Q: The target is a lipocalin family protein from Aureivirga, possibly a single domain of it.

Target sequence: MKNLFKLLVLIILFTGCSSDDDSNEILDTPPPFSIINTWVVDSQVDGGEEIALNDCNSKYSMEVRGDNTCTVNRYLKNGEGDCINYTSELKWKQNNDGQFHFESDDGYFHAEGILIEDVLFVILFYENEFRRYKMVLN

Starting nanobody, numbered sequentially along the chain: EVQLVESGGGLVQAGESLRLSCAASGSTFGIFEMGWYRQPPGKQREGVAAITSGGRTKYAESVKGRFAISKANAKNTVYLQMNSLRPEDTAVYYCKVRDFVGDYWGQGTQVTVSS

This is the structural model for those sequences.
Amino acid sequence: MKNLFKLLVLIILFTGCSSDDDSNEILDTPPPFSIINTWVVDSQVDGGEEIALNDCNSKYSMEVRGDNTCTVNRYLKNGEGDCINYTSELKWKQNNDGQFHFESDDGYFHAEGILIEDVLFVILFYENEFRRYKMVLN
Amino acid sequence: EVQLVESGGGLVQAGESLRLSCAASGSTFGIFEMGWYRQPPGKQREGVAAITSGGRTKYAESVKGRFAISKANAKNTVYLQMNSLRPEDTAVYYCKVRDFVGDYWGQGTQVTVSS
Repeated sequence: MKNLFKLLVLIILFTGCSSDDDSNEILDTPPPFSIINTWVVDSQVDGGEEIALNDCNSKYSMEVRGDNTCTVNRYLKNGEGDCINYTSELKWKQNNDGQFHFESDDGYFHAEGILIEDVLFVILFYENEFRRYKMVLN
Repeated sequence: EVQLVESGGGLVQAGESLRLSCAASGSTFGIFEMGWYRQPPGKQREGVAAITSGGRTKYAESVKGRFAISKANAKNTVYLQMNSLRPEDTAVYYCKVRDFVGDYWGQGTQVTVSS
């Protein structure tokens, strides 16, 4: 089963096609999805494949706020297997292409994201590493 | 599928400048990062410069102050301005593009800097 490919195709098709049917298209359009929410990790993506989370990194979250601030909570296992929380404070903006940029004041942590309906697809850069995450509402 | 079109390589004398460009097309999720890697003769491929869709840049230490990366947002095109070129900058330069699904590489363009 080609989960990531089907996920991407389904997201594209559904976001492009959904429509939604719209029994209430113009006068009662649902609120647009907003980046301003608390987002939790649903899966990690590597090499085009979704990778299941473990009991530690499944706790990642991004709290995106209307004052253009964002708190990212990362949870990583140390060398002894303990799950350690690392909290980062970022600022965010929407770029000219409609994507979102997040950056810490010290510049060591940044991210790029795109919101498609209620799913936030993000790549997080920290130091010389990066990870791709599919984030969903909490 | 993402397609990359690179241009701008060539032969120059030490101290001169070149500008590389790379245009990307075909990404459904949009592009999160574009950049340049190079492979000097007989050596491993190494990062040179990168720029995110939000405009954040990074550079290899060996090129800071001499090379400048920039992008044209509306065209998904990245540029590398290479000034004060040195013979050790001789390499095949590869465009690299990163979207949510994967990483994509250009076919490479030769830059040769003669002393």

All structures and binding outcomes here are model predictions, and experiments could show something different.

Step 1 edits the binder with F32→I + T52→W + D103→S. In CDR1, F32 lies against the target's Q99, E112, G113, I114 and I123. T52 in CDR2 hydrogen-bonds to target E112, and D103 in CDR3 forms a salt bridge with target R132. What happens?

A: The variant ranks lower, with no reliable binding pose, so the starting design remains the incumbent. Losing an aromatic ring, a hydrogen bond and a charge pair together may be too much, though their shares cannot be separated.

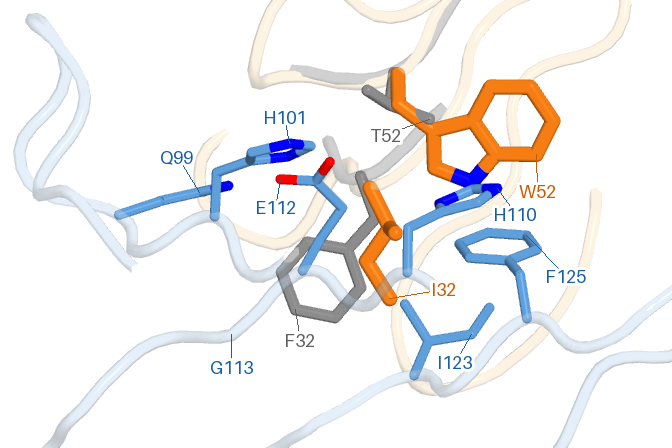
F32→I + T52→W overlaid on the incumbent's pose near target Q99, E112 and I123, with old side chains gray, new ones orange and target residues blue. Here and below, any dashes link polar atoms that lie close in one sampled model; the text counts only contacts that most of the models share.

Q: Step 2 is G54→S + F100→Y + G102→S. The backbones of G54 and G102 hydrogen-bond to target E112 and R132, respectively. F100, in CDR3, rests on the target's V45, F121 and R132 through K134. How does it rank?

A: Higher, and it becomes the incumbent. The pose shifts: Y100 sits against target Q99, E112, G113, I114 and F121 through I123, hydrogen-bonding to Q99 and the G113 backbone. Binder F32 gives up part of that patch and reaches target F125. S102 keeps the backbone bond, while S54 only grazes target N95. Tyrosine plausibly suits this site by pairing a ring for the nonpolar residues with a hydroxyl for the polar groups, although the other edits may contribute.

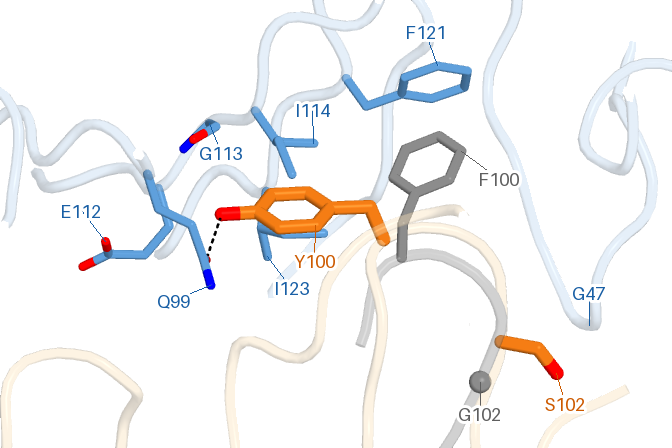
F100→Y + G102→S with target G47, Q99, G113, I114 and F121.

Q: Step 3 tries F32→V + D99→P. F32 now contacts target I123 and F125, and the backbone of binder D99, in CDR3, hydrogen-bonds to target R132. What is the result?

A: It ranks far lower, and no dependable pose emerges. Valine may be too short to cover that hydrophobic pair, and proline could distort the backbone that meets R132.

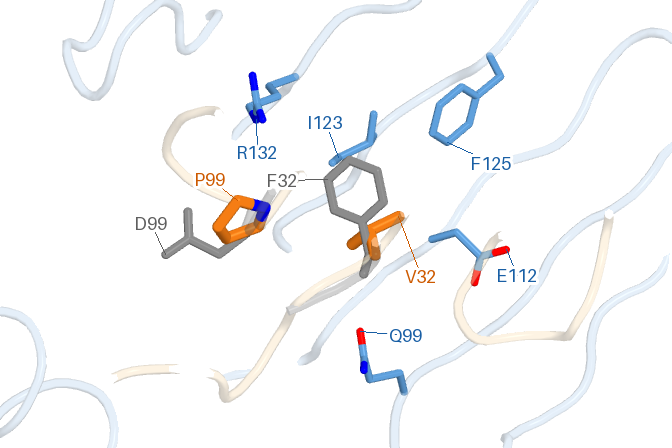
F32→V + D99→P beside target I123, F125 and R132.

Q: Step 4 makes R98→Y + Y100→M + S102→F, all in CDR3. R98 leans on target F130, Y100 occupies the patch around target G113, and S102 bonds to target R132 through its backbone. Where does that land?

A: Far below the incumbent, with its placement uncertain. Methionine offers neither tyrosine's flat ring nor its hydroxyl, a likely cost, and the new rings on either side may also disturb the loop.

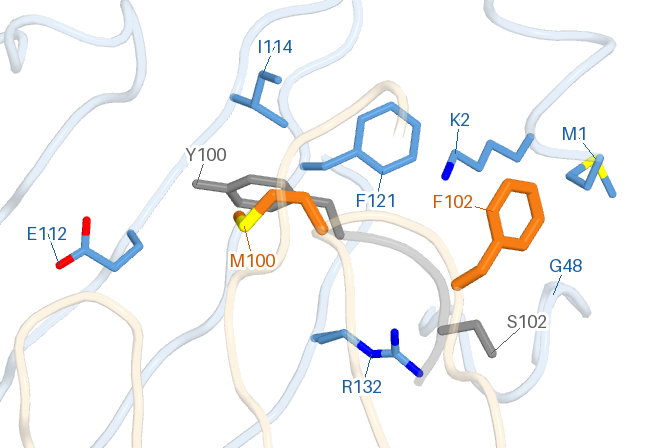
Y100→M + S102→F with target G48, E112, I114, F121 and R132.

Q: Step 5 pairs I31→V + D99→E. Both old residues make backbone hydrogen bonds, I31 in CDR1 to target Q99 and D99 to target R132. How do they fare?

A: The pair ranks much lower and yields no trustworthy pose. The contacts do not explain this, since both bonds should remain possible. One of these side chains may help shape its loop.

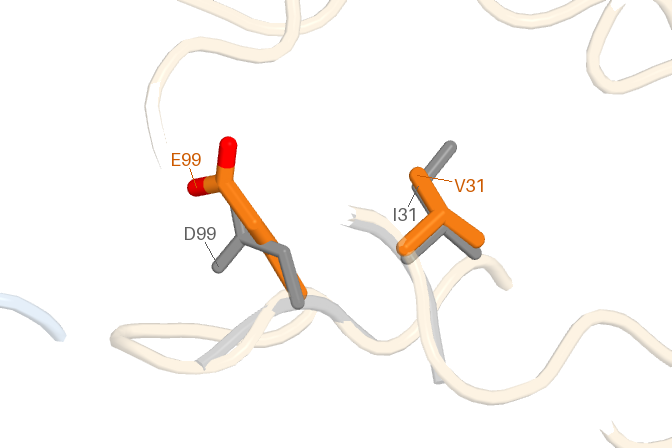
I31→V + D99→E, with no target residue close enough to be drawn.

Q: Step 6 is R56→Q + Y100→W. R56 in CDR2 has a salt bridge to target E103, and Y100 hydrogen-bonds to target Q99 and G113. What follows?

A: A far lower rank, without a settled pose. Tryptophan is bulkier and cannot reproduce tyrosine's hydroxyl bonds, so it may fit poorly. The salt bridge is given up too, and this step cannot apportion the loss.

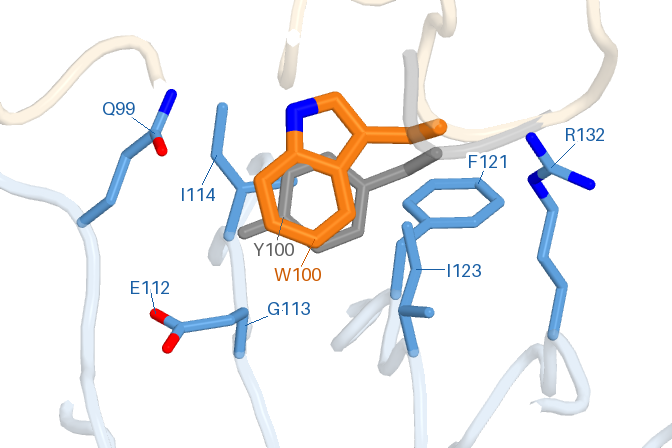
Y100→W among target Q99, G113, I114, F121 and I123.

Q: Step 7 brings G30→V + R56→N. G30, in CDR1, just brushes target I114, and R56 still pairs with target E103. What comes of it?

A: This one ranks higher and takes over as incumbent. V30 nestles against I114, while N56 has no lasting target contact. Binder F32, S53 and S54 gain contacts with target E112, D97 and N95, respectively. Added hydrophobic packing is a plausible reason for the gain. The salt bridge appears dispensable, which points toward tryptophan as the trouble in step 6.

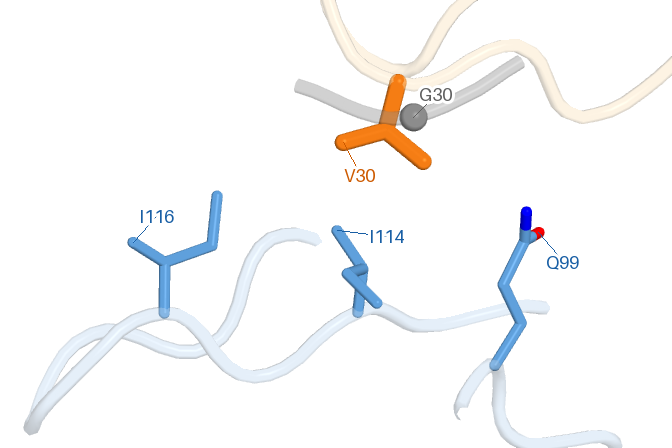
G30→V next to target Q99, I114 and I116.

Q: Step 8 is K58→N + S102→R. K58, in CDR2, makes no sustained contact with the target. S102 touches target G47 and has its backbone bond to R132. How does this compare?

A: It ranks higher, and both edits carry forward. R102 keeps the backbone bond and spreads across target G47 and G48, while N58 stays out of contact. Binder V30 picks up target Q99, and F32 loses E112. Arginine's long, flexible chain may lie well over the exposed backbone of those glycines, though an indirect effect of N58 is possible.

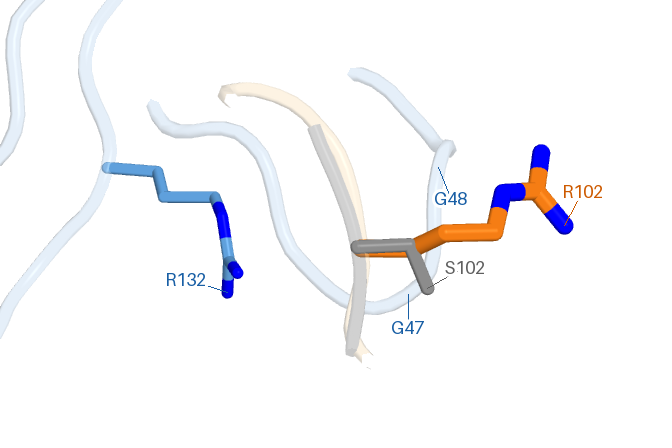
S102→R alongside target G47, G48 and R132.

Q: Step 9 tries F29→L + R102→P. F29 in CDR1 sits against target F121, and R102 covers target G47 and G48 while bonding to R132. What is the outcome?

A: The design ranks far lower, in a shifted pose. L29 holds no regular contact, and P102 hardly reaches G48 and R132, with the backbone bond gone. Binder V30 and F32 move onto target F121, while the bond from I31 to target Q99 disappears. Proline probably strains the loop, and leucine may be a poor substitute for ring-to-ring packing.

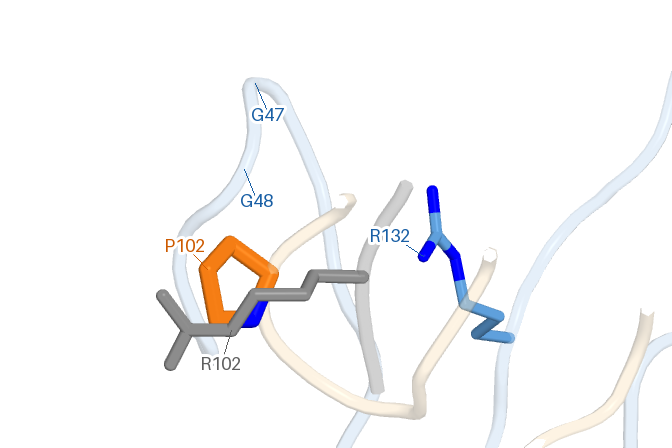
R102→P near target G47, G48 and R132.

Q: Step 10 makes R102→G + D103→E. R102 lies over the target's G47 and G48, and D103 forms the salt bridge with target R132. How does it place?

A: Far lower, with no credible pose. Glycine gives up the side-chain packing, yet the starting design has a pose with glycine there. Suspicion therefore also falls on glutamate, whose extra length could misalign the charge pair.

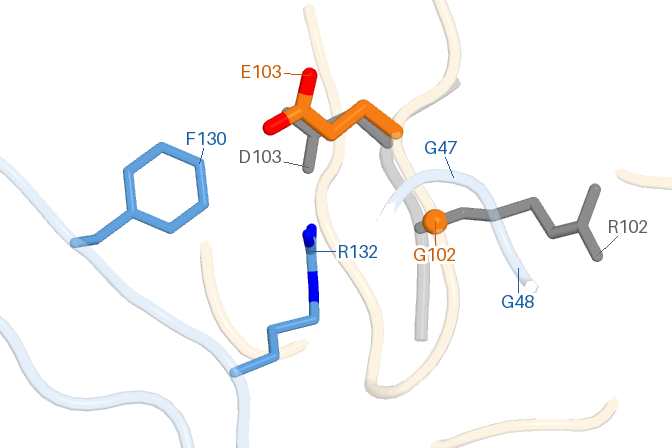
R102→G + D103→E with target G47, G48, F130 and R132.

Q: Step 11 is F29→V + D103→L. F29 contacts target F121, and D103 pairs with target R132. What do the predictions say?

A: They rank it much lower and leave the pose unresolved. Leucine is close to aspartate in shape but cannot complement arginine's charge, and valine probably falls short of F121.

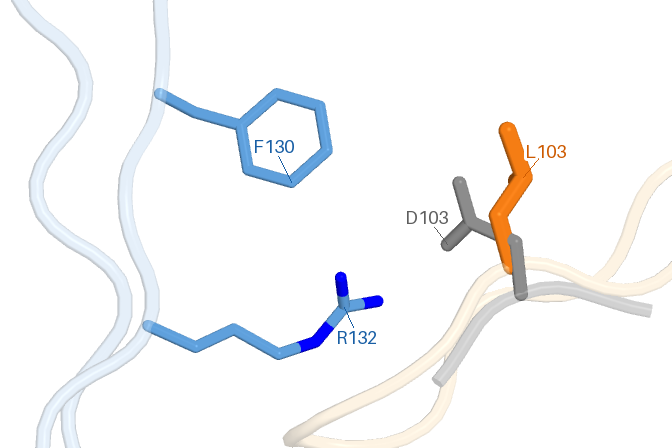
D103→L overlaid on the incumbent's pose, by target F130 and R132.

Q: Step 12 combines D99→Q + Y100→N + V101→Y. D99 has its backbone bond to target R132, and Y100 fills the patch around target G113. V101 touches target V45 and G48, with a backbone-to-backbone bond to G48. What happens?

A: The rank is far lower, and the binder finds no convincing position. Asparagine is polar but likely too small for the space tyrosine fills. Placing a ring one residue along does not rescue the combination.

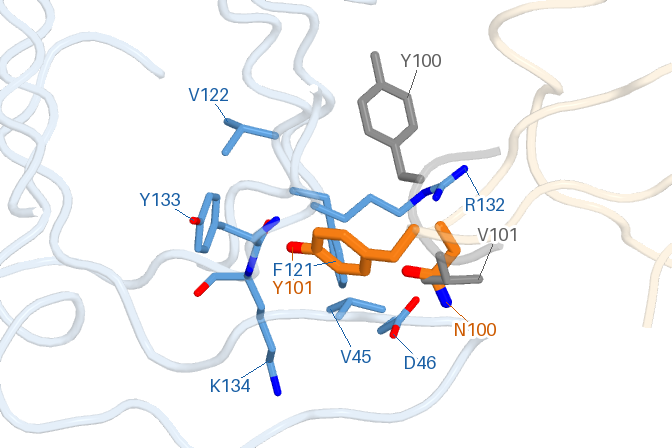
Y100→N + V101→Y overlaid on the incumbent's pose, near target V45, F121 and R132.

Q: Step 13 is D99→W + Y100→W. The old residues hydrogen-bond to the target, D99 to R132 and Y100 to Q99 and G113. How does it do?

A: It ranks far lower, again lacking a firm pose. Adjacent tryptophans may crowd the loop, in line with the earlier result for W100.

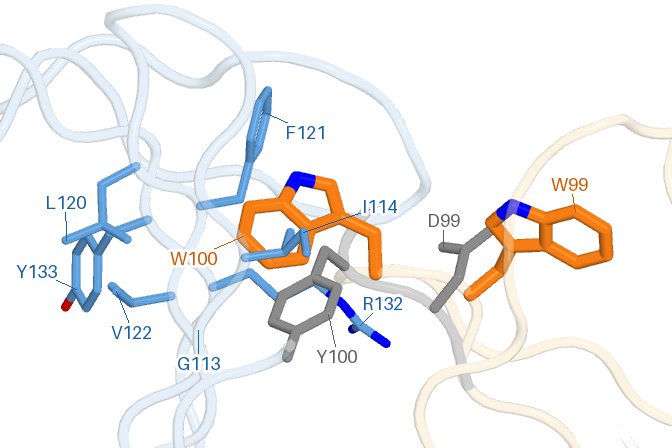
D99→W + Y100→W overlaid on the incumbent's pose, near target G113, F121 and R132.

Q: Step 14 tries R102→H + D103→I. R102 rests on target G47 and G48, and both old residues engage target R132. Where does it rank?

A: Much lower, with no well-defined pose. Isoleucine removes the charge pair, and histidine may cover the glycines less well. Every replacement of D103 so far accompanies a drop, though always alongside other edits.

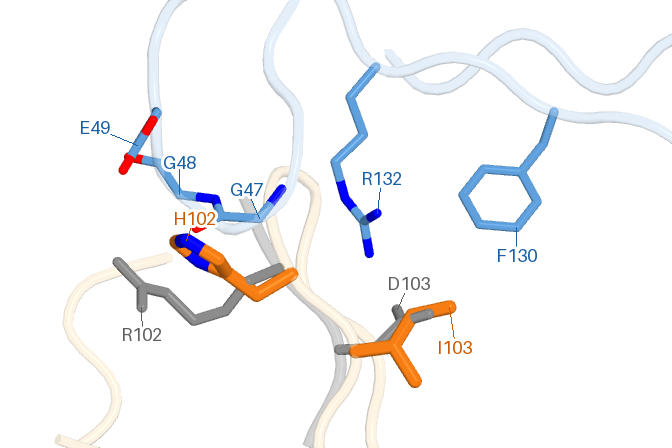
R102→H + D103→I overlaid on the incumbent's pose, with target G47, G48 and R132.

Q: Step 15 makes S54→R + R98→Y + D99→E. S54 touches target N95, R98 lies on target F130, and D99 bonds to target R132 through its backbone. What is the result?

A: This variant ranks far lower, and its pose is indeterminate. Y98 and E99 each appear in an earlier lower-ranking variant, so either could be responsible. R54 might also be too large beside N95.

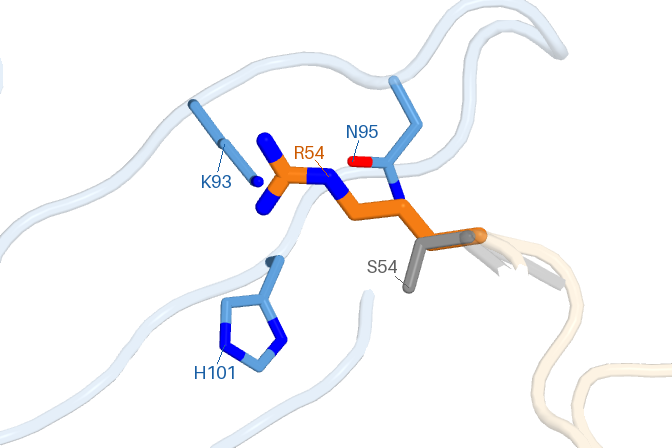
S54→R overlaid on the incumbent's pose, near target K93, N95 and H101.

Q: Step 16 is F32→Y + S53→P + Y100→F. F32 contacts target I123 and F125, S53 in CDR2 hydrogen-bonds to target Q99, and Y100 bonds to both Q99 and G113. How does it fare?

A: It ranks far lower, and the pose moves. Y32 keeps its packing and adds target E112. F100 stays on much the same patch without the hydrogen bonds, and P53 only skims target D97 and Q99. With the rings still in contact, the lost polar bonds are a likely cause, though proline may also reshape CDR2.

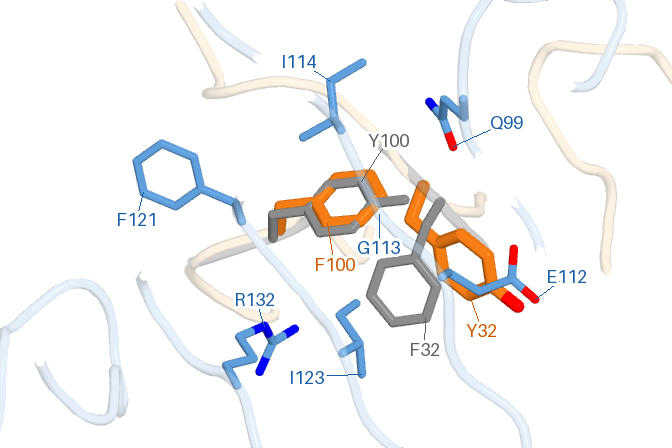
F32→Y + Y100→F with target Q99, E112, G113, F121 and I123.

Q: Which design is best overall?

A: The incumbent from step 8, carrying G30→V + G54→S + R56→N + K58→N + F100→Y + G102→R. It ranks far higher than the start, with moderate confidence in its predicted interface.

Its sequence: EVQLVESGGGLVQAGESLRLSCAASGSTFVIFEMGWYRQPPGKQREGVAAITSSGNTNYAESVKGRFAISKANAKNTVYLQMNSLRPEDTAVYYCKVRDYVRDYWGQGTQVTVSS

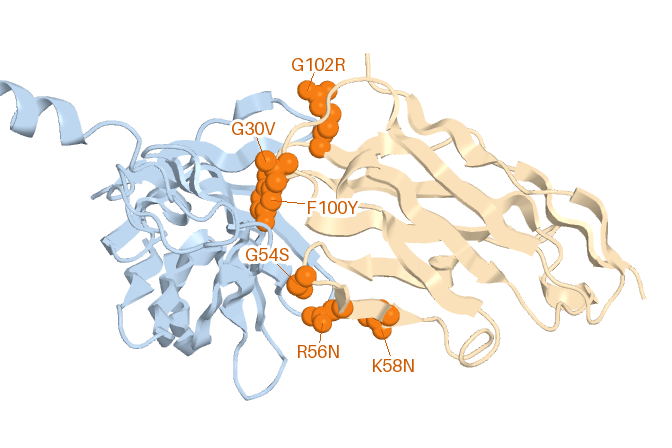
The whole final complex, with the target pale blue, the binder pale orange and side chains that differ from the start as orange spheres.

Q: What does this target want from a binder?

A: The predictions favor a CDR3 centered on tyrosine at 100, packing against target I114, F121 and I123 and hydrogen-bonding to Q99 and G113. Around it, they favor R98 on target F130, a compact V101 by V45 and G48, and a long, flexible R102 over G47 and G48. Target R132 is held by the backbones of binder D99 and R102 and by the short acidic side chain of D103.

In CDR1, they favor phenylalanines at 29 and 32 against target F121 and F125, a small hydrophobic residue at 30 against I114, and I31 bonding through its backbone to Q99. In CDR2, small polar serines at 53 and 54 suit target Q99 and N95, while 56 and 58 need no direct contact.

The predictions disfavor replacing Y100, D99 or D103, shrinking the CDR1 rings, and putting proline at 53, 99 or 102. Since every step combines edits, these preferences for individual positions remain inferences.